Student: The target is the regulatory protein RecX from Hyphomicrobiales: MKTVLERAFELARTGRFPKIRELRRRLQEEGYNAGQIEGPALMQQLREMSKAARTTQDVSTLEHSEQR

The starting antibody Fv, with its heavy chain (HC) and light chain (LC) each numbered sequentially, is: VH: QVHLVQSGAEVKKPGASVKVSCKASGYNILNGIMHWVRQAPGQRLEWMGWINPYLDKTRYSQKFQDRVTITRDTSASTAYMELSSLRSEDTAVYYCALEAFLYSSGFVEIWGQGTMVTVSS VL: DIVMTQSPDSLAVSLGERATINCKSSQNLFIEDDDKNFLAWYQQKPGQPPKLLFYWASTRASGVPDRFSGSGSGTDFTLTISSLQAEDVAVYYCHQSLGPSQTFGGGTKVEIK

Here is the predicted structure of the unmutated complex.
Amino acid sequence: MKTVLERAFELARTGRFPKIRELRRRLQEEGYNAGQIEGPALMQQLREMSKAARTTQDVSTLEHSEQR
Amino acid sequence: QVHLVQSGAEVKKPGASVKVSCKASGYNILNGIMHWVRQAPGQRLEWMGWINPYLDKTRYSQKFQDRVTITRDTSASTAYMELSSLRSEDTAVYYCALEAFLYSSGFVEIWGQGTMVTVSS
Amino acid sequence: DIVMTQSPDSLAVSLGERATINCKSSQNLFIEDDDKNFLAWYQQKPGQPPKLLFYWASTRASGVPDRFSGSGSGTDFTLTISSLQAEDVAVYYCHQSLGPSQTFGGGTKVEIK
């Protein structure tokens, strides 16, 4: 069984949850205690990870559209 | 029941490096974020950085980023802070502090006892 | 860096009286998406590591007595001790965790008058 922290990082890496409230709701739907996602450094890190995942997706999309 | 135990006091000369350890007993540091904070005598608390041990990812204070390295050994549930190119103004108590997230009531913050580092010629 | 300014630097209060500590940040600490102020309060007694009193400006940490309260939002924050006790003699720090570097205020030393 994954911890709530492990699952939170997995969800953040998808780039699909830019707001922490959305990520927490998804964790709650999956049966986790989303209230544990509450530390200041943790929340900053989750936000930064989601942003990085979105940037990586954008670069990957551009690379796919360019023929080699 | 969770304790952060830091390595003992150190006396160093200018230009040397110091590596302070912080062992979490009764808790797996993979389920937290470890901060390092120092306090020079009579001065305010000063944040140095943190590590996420699960991701092995760090964030450093701009003041220290050229001289500080924070690492971890997850099998020993231990984090380390190394400060290089020491000067007399680096004389301080160095603390580790853990954001721990798997407590039933949410997160708690746990502090180590502190490690005195004295830098003198 | 976000500058955290505390006032007063020191405060002498009679037992049972109110102590009020102010903290001002150079930048807005409120993040709308999180509905949180990235502001914490710490107590540090002589010879001890700091102890967290409040996070998110007003959320009480476990074991903190009811006589303590945290309030404020944005750039102006207050820690209040409604009825000072002998064990409350300490230095109190505010702390922001929003910026790229986290920073503490200069501290407020609370003493018994």
């Amino acid at each position: 069984m994954k911890t709530v922290l492990e699952r939170a990082f997995e969800l953040a890496r998808t780039g699909r949850f830019p707001k922490i409230r959305e990520l927490r709701r998804r964790l709650q739907e999956e049966g986790y205690n989303a209230g544990q996602i509450e530390g200041p450094a943790l929340m900053q890190q989750l936000r930064e990870m989601s942003k990085a995942a979105r940037t990586t997706q954008d670069v990957s999309t551009l690379e796919h559209s360019e023929q080699r | 029941q969770v304790h952060l135990v830091q390595s003992g006091a150190e006396v160093k000369k200018p230009g040397a490096s110091v590596k302070v350890s912080c062992k979490a007993s009764g808790y797996n540091i993979l389920n937290g974020i470890m901060h390092w904070v120092r306090q020079a005598p009579g001065q305010r608390l000063e944040w140095m950085g943190w590590i996420n041990p699960y991701l092995d990812k760090t964030r450093y204070s701009q003041k220290f980023q050229d001289r500080v390295t924070i690492t971890r050994d997850t099998s020993a549930s231990t984090a380390y802070m190394e400060l290089s190119s020491l000067r007399s103004e680096d004389t301080a108590v160095y603390y580790c502090a853990l954001e721990a997230f798997l407590y039933s009531s949410g997160f708690v913050e746990i502090w180590g006892q502190g490690t005195m580092v004295t830098v003198s010629s | 860096d976000i500058v955290m300014t505390q006032s007063p630097d020191s405060l002498a209060v009679s037992l049972g009286e109110r102590a009020t500590i102010n903290c001002k940040s150079s930048q807005n600490l409120f993040i709308e998406d999180d509905d949180k102020n990235f502001l914490a309060w710490y107590q540090q007694k002589p010879g001890q590591p700091p102890k967290l009193l409040f996070y998110w400006a007003s959320t009480r940490a476990s074991g903190v007595p009811d006589r303590f309260s945290g309030s404020g939002s944005g750039t102006d924050f207050t820690l209040t001790i409604s009825s000072l006790q002998a064990e409350d003699v300490a230095v109190y720090y505010c702390h922001q965790s929003l910026g790229p570097s986290q920073t503490f205020g200069g501290g407020t030393k609370v003493e018994i008058k």

Tutor: Every structure and effect we discuss rests on a computer prediction of the interface, not a measurement.

Student: HC G106, in CDR-H3, only grazes the target's G35 and Q36. What does G106→D do?

Tutor: It is predicted to be strongly deleterious, and the mutant has no reliable pose. One possibility is that the added negative charge sits badly near the target's E38.

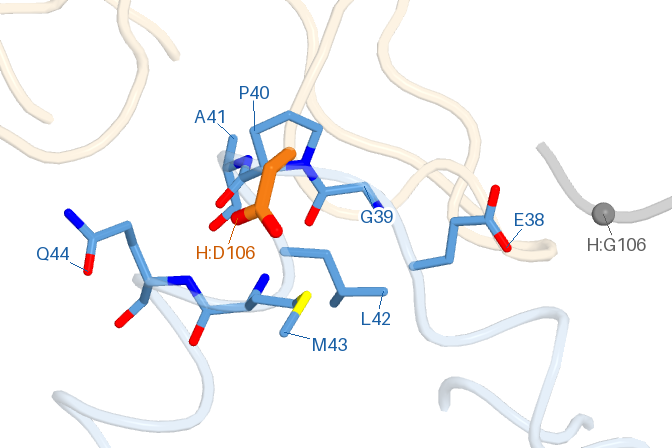
HC G106→D is laid onto the earlier pose beside target residues E38 to Q44, with the old side chain gray, the new one orange and the target blue. In every panel, a dashed line is a polar contact in that particular model; some don't hold up in repeat predictions, and the text doesn't count them.

Student: HC E99, in the same loop, packs against the target's G39 and A41 and hydrogen-bonds to the A41 backbone. What about E99→R?

Tutor: The predicted effect is severely deleterious. No convincing complex forms. Glutamate can accept a hydrogen bond from a backbone NH, whereas arginine's side chain is a donor, so an anchor is probably lost.

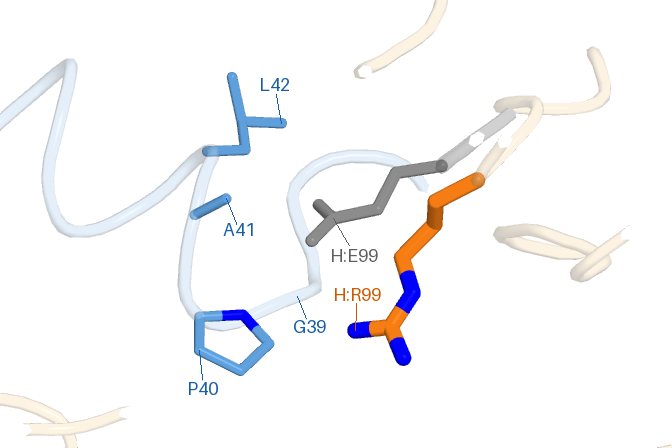
HC E99→R is shown with the target's G39, P40, A41 and L42.

Student: Suppose HC E99→Y comes with LC L98→Y, in CDR-L3, where leucine makes a backbone hydrogen bond with the target's Q44?

Tutor: Together they are predicted to be highly deleterious, leaving the pose uncertain. Losing the glutamate may be enough, but the two effects cannot be separated.

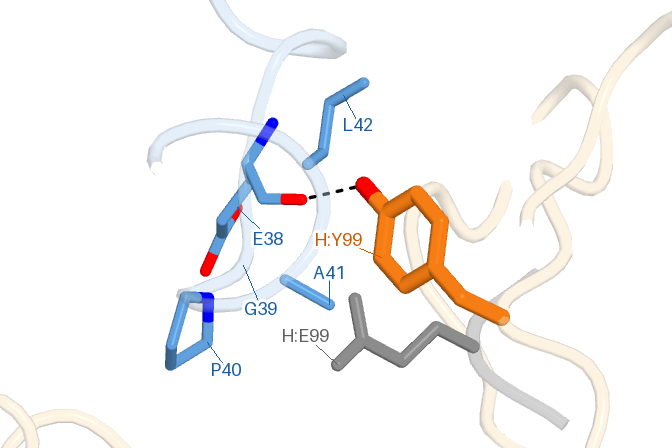
HC E99→Y appears beside target residues E38 to L42.

Student: And HC E99→F alone, replacing that contact with the target's G39 and A41?

Tutor: This is predicted to be strongly deleterious too, with no dependable pose. A phenyl ring could pack but cannot replace the hydrogen bond, which suggests that hydrophobic bulk is not what this site needs.

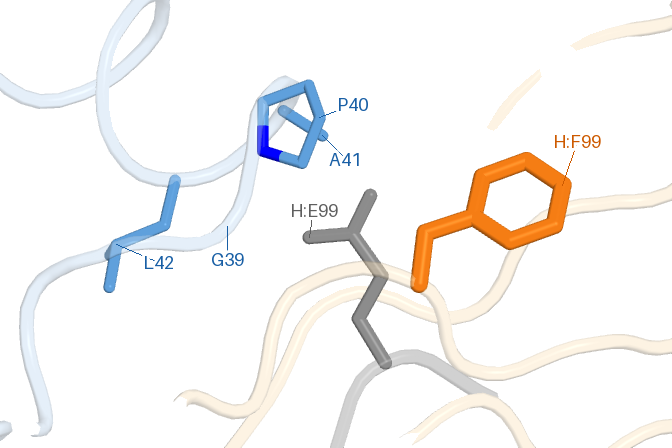
HC E99→F is overlaid on the earlier pose near target residues G39 to L42.

Student: In CDR-H1, HC G32 just brushes the target's L5. How does G32→N fare?

Tutor: It is predicted to be deleterious, and the mutant's placement is unclear. So faint a contact explains little, though the loop may need glycine's small size or flexibility.

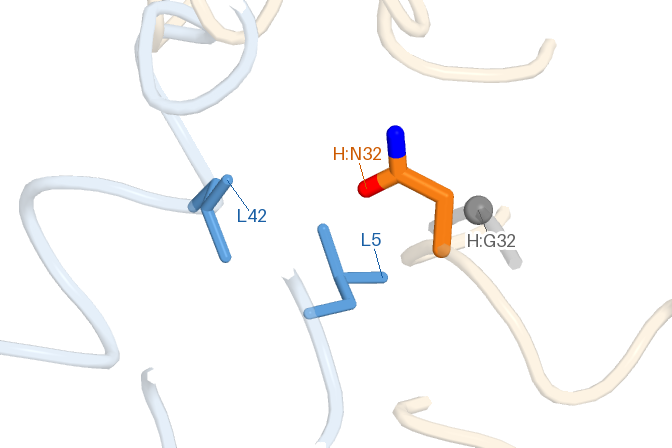
HC G32→N is laid onto the earlier pose by the target's L5 and L42.

Student: Its neighbor HC I33 rests against the target's A41 and L42. What happens with I33→N?

Tutor: A large deleterious effect is predicted, with no settled pose. Those target side chains are nonpolar, so an amide probably gives up hydrophobic packing without finding a hydrogen-bond partner.

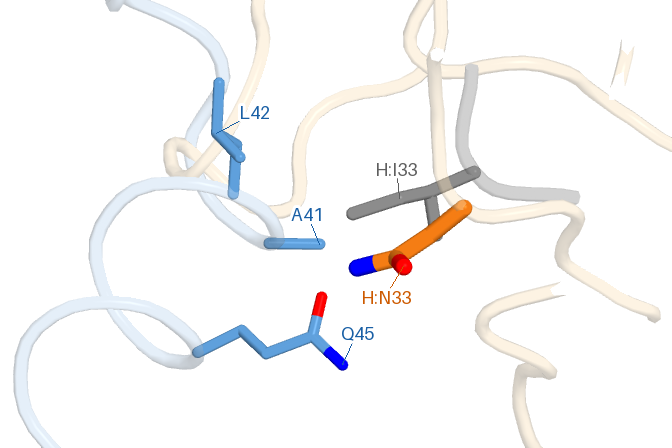
HC I33→N is overlaid on the earlier pose with the target's A41, L42 and Q45.

Student: What about HC I33→H against the same A41 and L42?

Tutor: Histidine is likewise predicted to be highly deleterious, and the complex is poorly defined. Its flat, polar ring seems a poor substitute for a branched hydrocarbon.

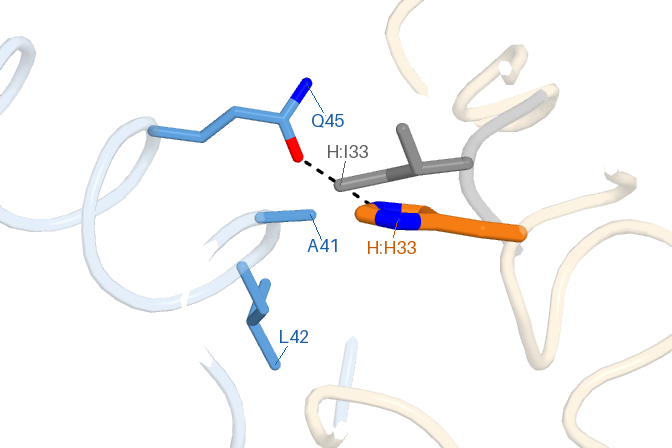
HC I33→H is drawn with the target's A41, L42 and Q45.

Student: HC F101, in CDR-H3, packs against the target's L5, G39 and L42, and its backbone hydrogen-bonds to Q36. What does F101→R do?

Tutor: That mutation is predicted to be deleterious. There is no trustworthy pose to inspect, but a charged group is likely to suit the two leucines less well than an aromatic ring.

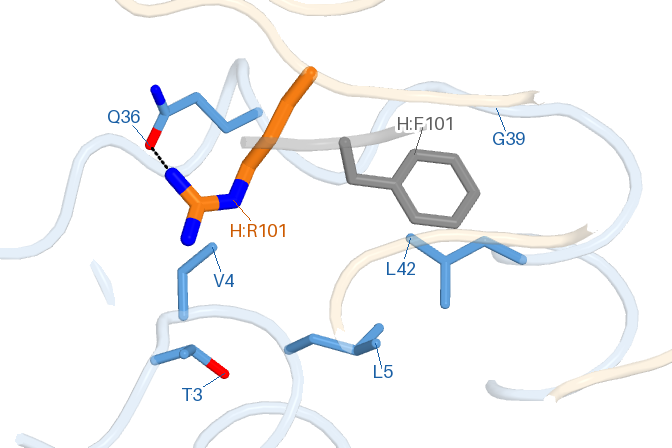
HC F101→R is shown among target residues including L5, Q36, G39 and L42.

Student: HC F107 lies against the target's E38 and G39, while LC D34, in CDR-L1, touches M43 and forms a salt bridge with R47. What if F107→N and D34→K come together?

Tutor: The pair is predicted to be severely deleterious, with no clear docking position. Lysine would put a positive charge opposite R47, and asparagine removes an aromatic surface. Either could be responsible.

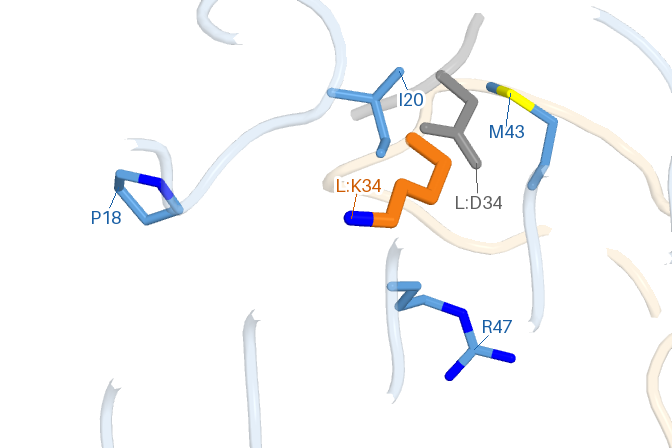
LC D34→K appears with the target's P18, I20, M43 and R47.

Student: Back at HC I33, which packs on the target's A41 and L42, what about I33→E?

Tutor: Glutamate is predicted to be deleterious, though less so than asparagine or histidine, and again the pose is unresolved. All three results suggest a need for nonpolar packing. The contacts don't explain why the charged one costs least.

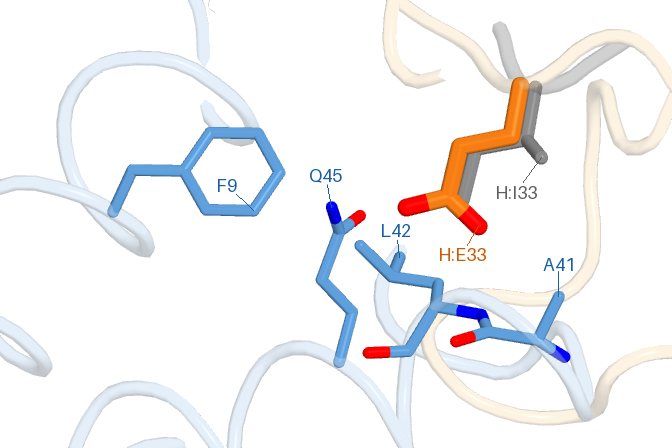
HC I33→E is laid onto the earlier pose near the target's F9, A41, L42 and Q45.

Student: LC F38, in CDR-L1, packs against the target's P40 and Q44. How does F38→Y compare?

Tutor: It is predicted to be beneficial, and this mutant becomes the best design so far. Tyrosine keeps the P40 packing and hydrogen-bonds to R47, so the hydroxyl probably adds a polar contact while the ring keeps its role. Elsewhere, the backbone hydrogen bond to the target's Q36 passes from HC F101 to HC L102.

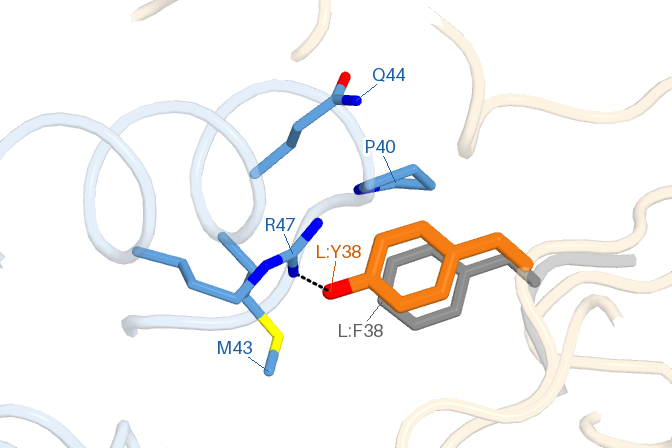
LC F38→Y is shown with the target's P40, M43, Q44 and R47.

Student: With LC Y38 kept, what about HC L102→T plus HC G106→Y? L102 has that backbone bond to the target's Q36, and G106 skims G35 and Q36.

Tutor: The combination is predicted to be neutral, so it is not kept. T102 retains the bond, which needs no particular side chain, and Y106 makes no lasting target contact. LC D33 gains contacts with the target's I20 and R47, without a net benefit. Since tyrosine fits at HC 106 in this pairing, size alone is unlikely to explain the aspartate result.

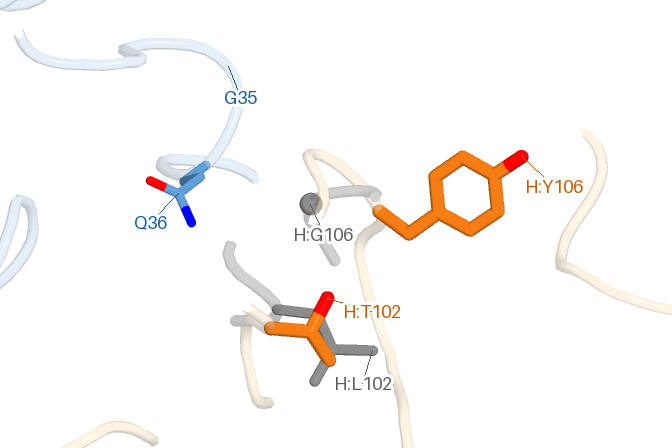
HC L102→T and G106→Y are drawn with the target's G35 and Q36.

Student: In the best design so far, HC F101 packs against the target's L5 and E38. What does F101→K do?

Tutor: The prediction is a deleterious change. Lysine packs against Q36 instead, forms no salt bridge with E38, and HC L102 loses its bond to Q36. As with arginine, a positive side chain seems unable to replace the ring's packing on L5.

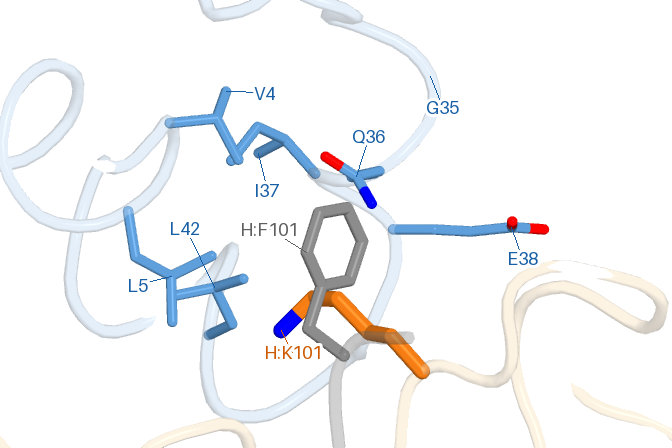
HC F101→K appears among target residues including L5, Q36, E38 and L42.

Student: HC E99 now hydrogen-bonds to the backbone of the target's A41 and L42, besides packing on G39 and A41. And E99→P?

Tutor: Proline is predicted to be strongly deleterious, and no reliable pose emerges. It may distort the loop, but the simpler inference is that every replacement here lacks the carboxylate that holds the target's backbone.

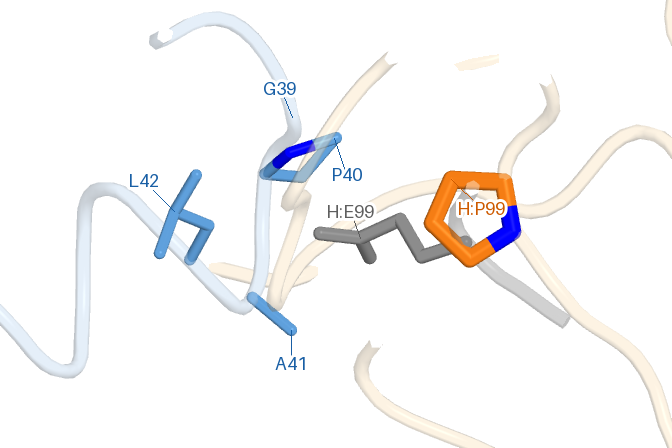
HC E99→P is overlaid on the earlier pose beside target residues G39 to L42.

Student: HC N31 has only glancing contact with the target's T3 and L5, and HC Y54, in CDR-H2, packs against E6 and F9. What about N31→L with Y54→N?

Tutor: Jointly they are predicted to be deleterious. L31 packs on T3, while N54 keeps F9 but loses E6. HC W50 also loses the target's A41, and HC L102 its bond to Q36, despite some new LC packing. Giving up the broad tyrosine ring is a plausible cause, though neither mutation is isolated.

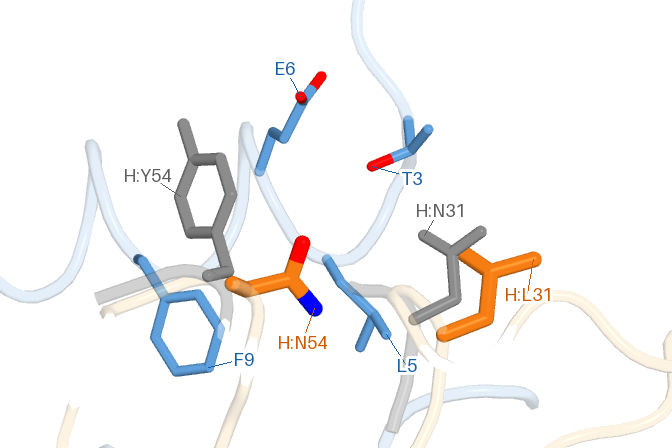
HC Y54→N and N31→L are shown with the target's T3, L5, E6 and F9.

Student: LC S97, in CDR-L3, now makes only slight contact with the target's P40 and Q44. What happens with S97→A?

Tutor: This one is predicted to be beneficial and joins LC Y38 in the best design so far. Alanine packs against P40, and its backbone hydrogen-bonds to Q44. A methyl group probably suits proline's nonpolar ring better than a hydroxyl does. The interface also shifts: LC D33 gains contacts with the target's I20 and a salt bridge with R47, while HC F107 leaves E38 and G39 and HC L102 loses its Q36 bond.

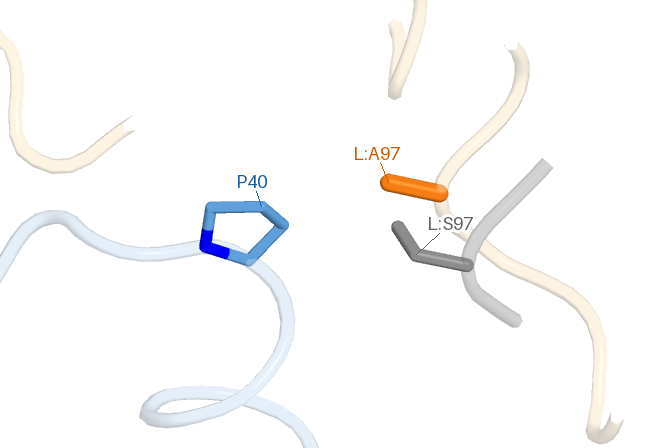
LC S97→A is drawn beside the target's P40.

Student: HC R59, in CDR-H2, forms a salt bridge with the target's E48. How does R59→K do?

Tutor: Its predicted effect is neutral, and arginine stays. Lysine makes the same salt bridge, suggesting that either long, positive side chain serves.

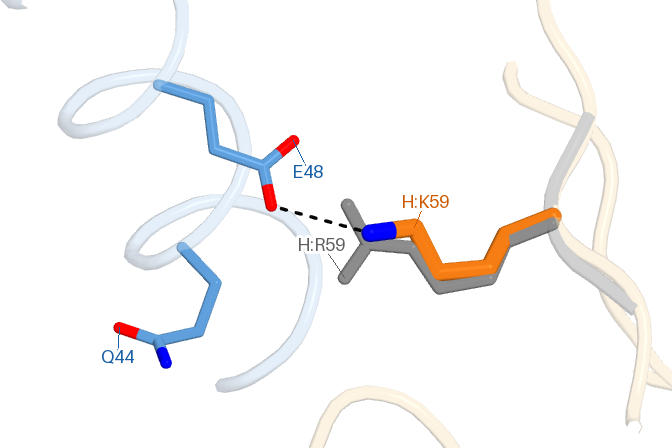
HC R59→K appears with the target's Q44 and E48.

Student: HC L55, also in CDR-H2, packs against the target's F9, Q45 and M49, and HC F107 now rests on P40. What about L55→D with F107→L?

Tutor: The pair is predicted to be beneficial, and both are kept. D55 still touches F9 and hydrogen-bonds to Q45, while L107 only grazes E38, G39 and P40. HC Y54 gains packing on the target's L5, HC K57 on Q45, and LC D34 takes over I20 from LC D33. The new hydrogen bond may help, but neither mutation can be credited alone.

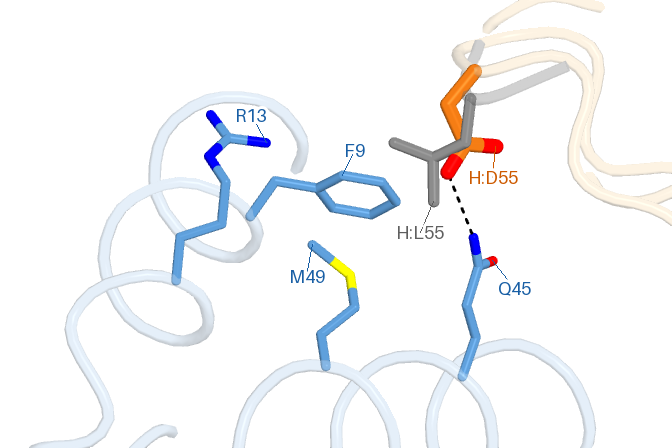
HC L55→D is shown with the target's F9, R13, Q45 and M49.

Student: Which design is best overall?

Tutor: The one carrying LC F38→Y, LC S97→A, HC L55→D and HC F107→L. Its modelled interface is confident, and together the mutations are predicted to be strongly beneficial relative to the start. Its sequence is: VH: QVHLVQSGAEVKKPGASVKVSCKASGYNILNGIMHWVRQAPGQRLEWMGWINPYDDKTRYSQKFQDRVTITRDTSASTAYMELSSLRSEDTAVYYCALEAFLYSSGLVEIWGQGTMVTVSS VL: DIVMTQSPDSLAVSLGERATINCKSSQNLFIEDDDKNYLAWYQQKPGQPPKLLFYWASTRASGVPDRFSGSGSGTDFTLTISSLQAEDVAVYYCHQALGPSQTFGGGTKVEIK

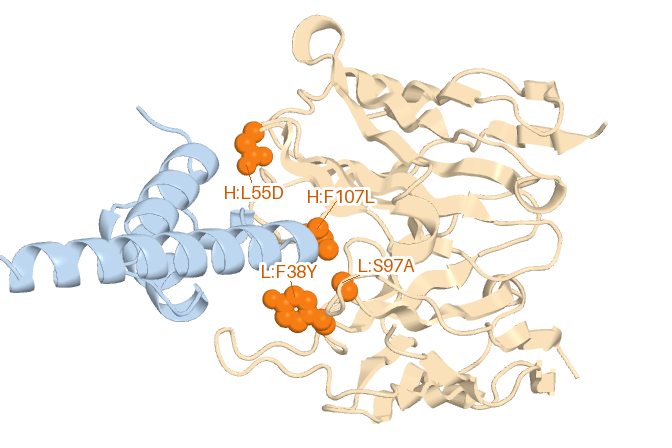
The whole final complex is shown with the target pale blue, the binder pale orange and the side chains that differ from the start as orange spheres.

Student: So what does this target want from a binder?

Tutor: The predictions favor a grip centered on the target's G39 to E48. They favor glutamate at HC 99 to hydrogen-bond to the backbone of A41 and L42, with hydrophobic packing from HC I33 on those same residues and HC F101 on L5 and L42. Around the target's P40, they prefer a small nonpolar residue at LC 97 and tyrosine at LC 38, whose hydroxyl can reach R47.

Complementary charges flank this core: arginine or lysine at HC 59 for the target's E48, and aspartate at LC 34 for R47. HC Y54 covers the target's L5, E6 and F9, and HC N52 and D55 hydrogen-bond to Q45. The evidence for LC 34, HC 54 and HC 55 comes only from paired mutations, as does that for leucine at HC 107.

The predictions argue against replacing HC E99, putting polar or charged residues at HC 33, or placing a positive charge at HC 101. They also disfavor asparagine at HC 32 and aspartate at HC 106, even though the glycines there hardly meet the target.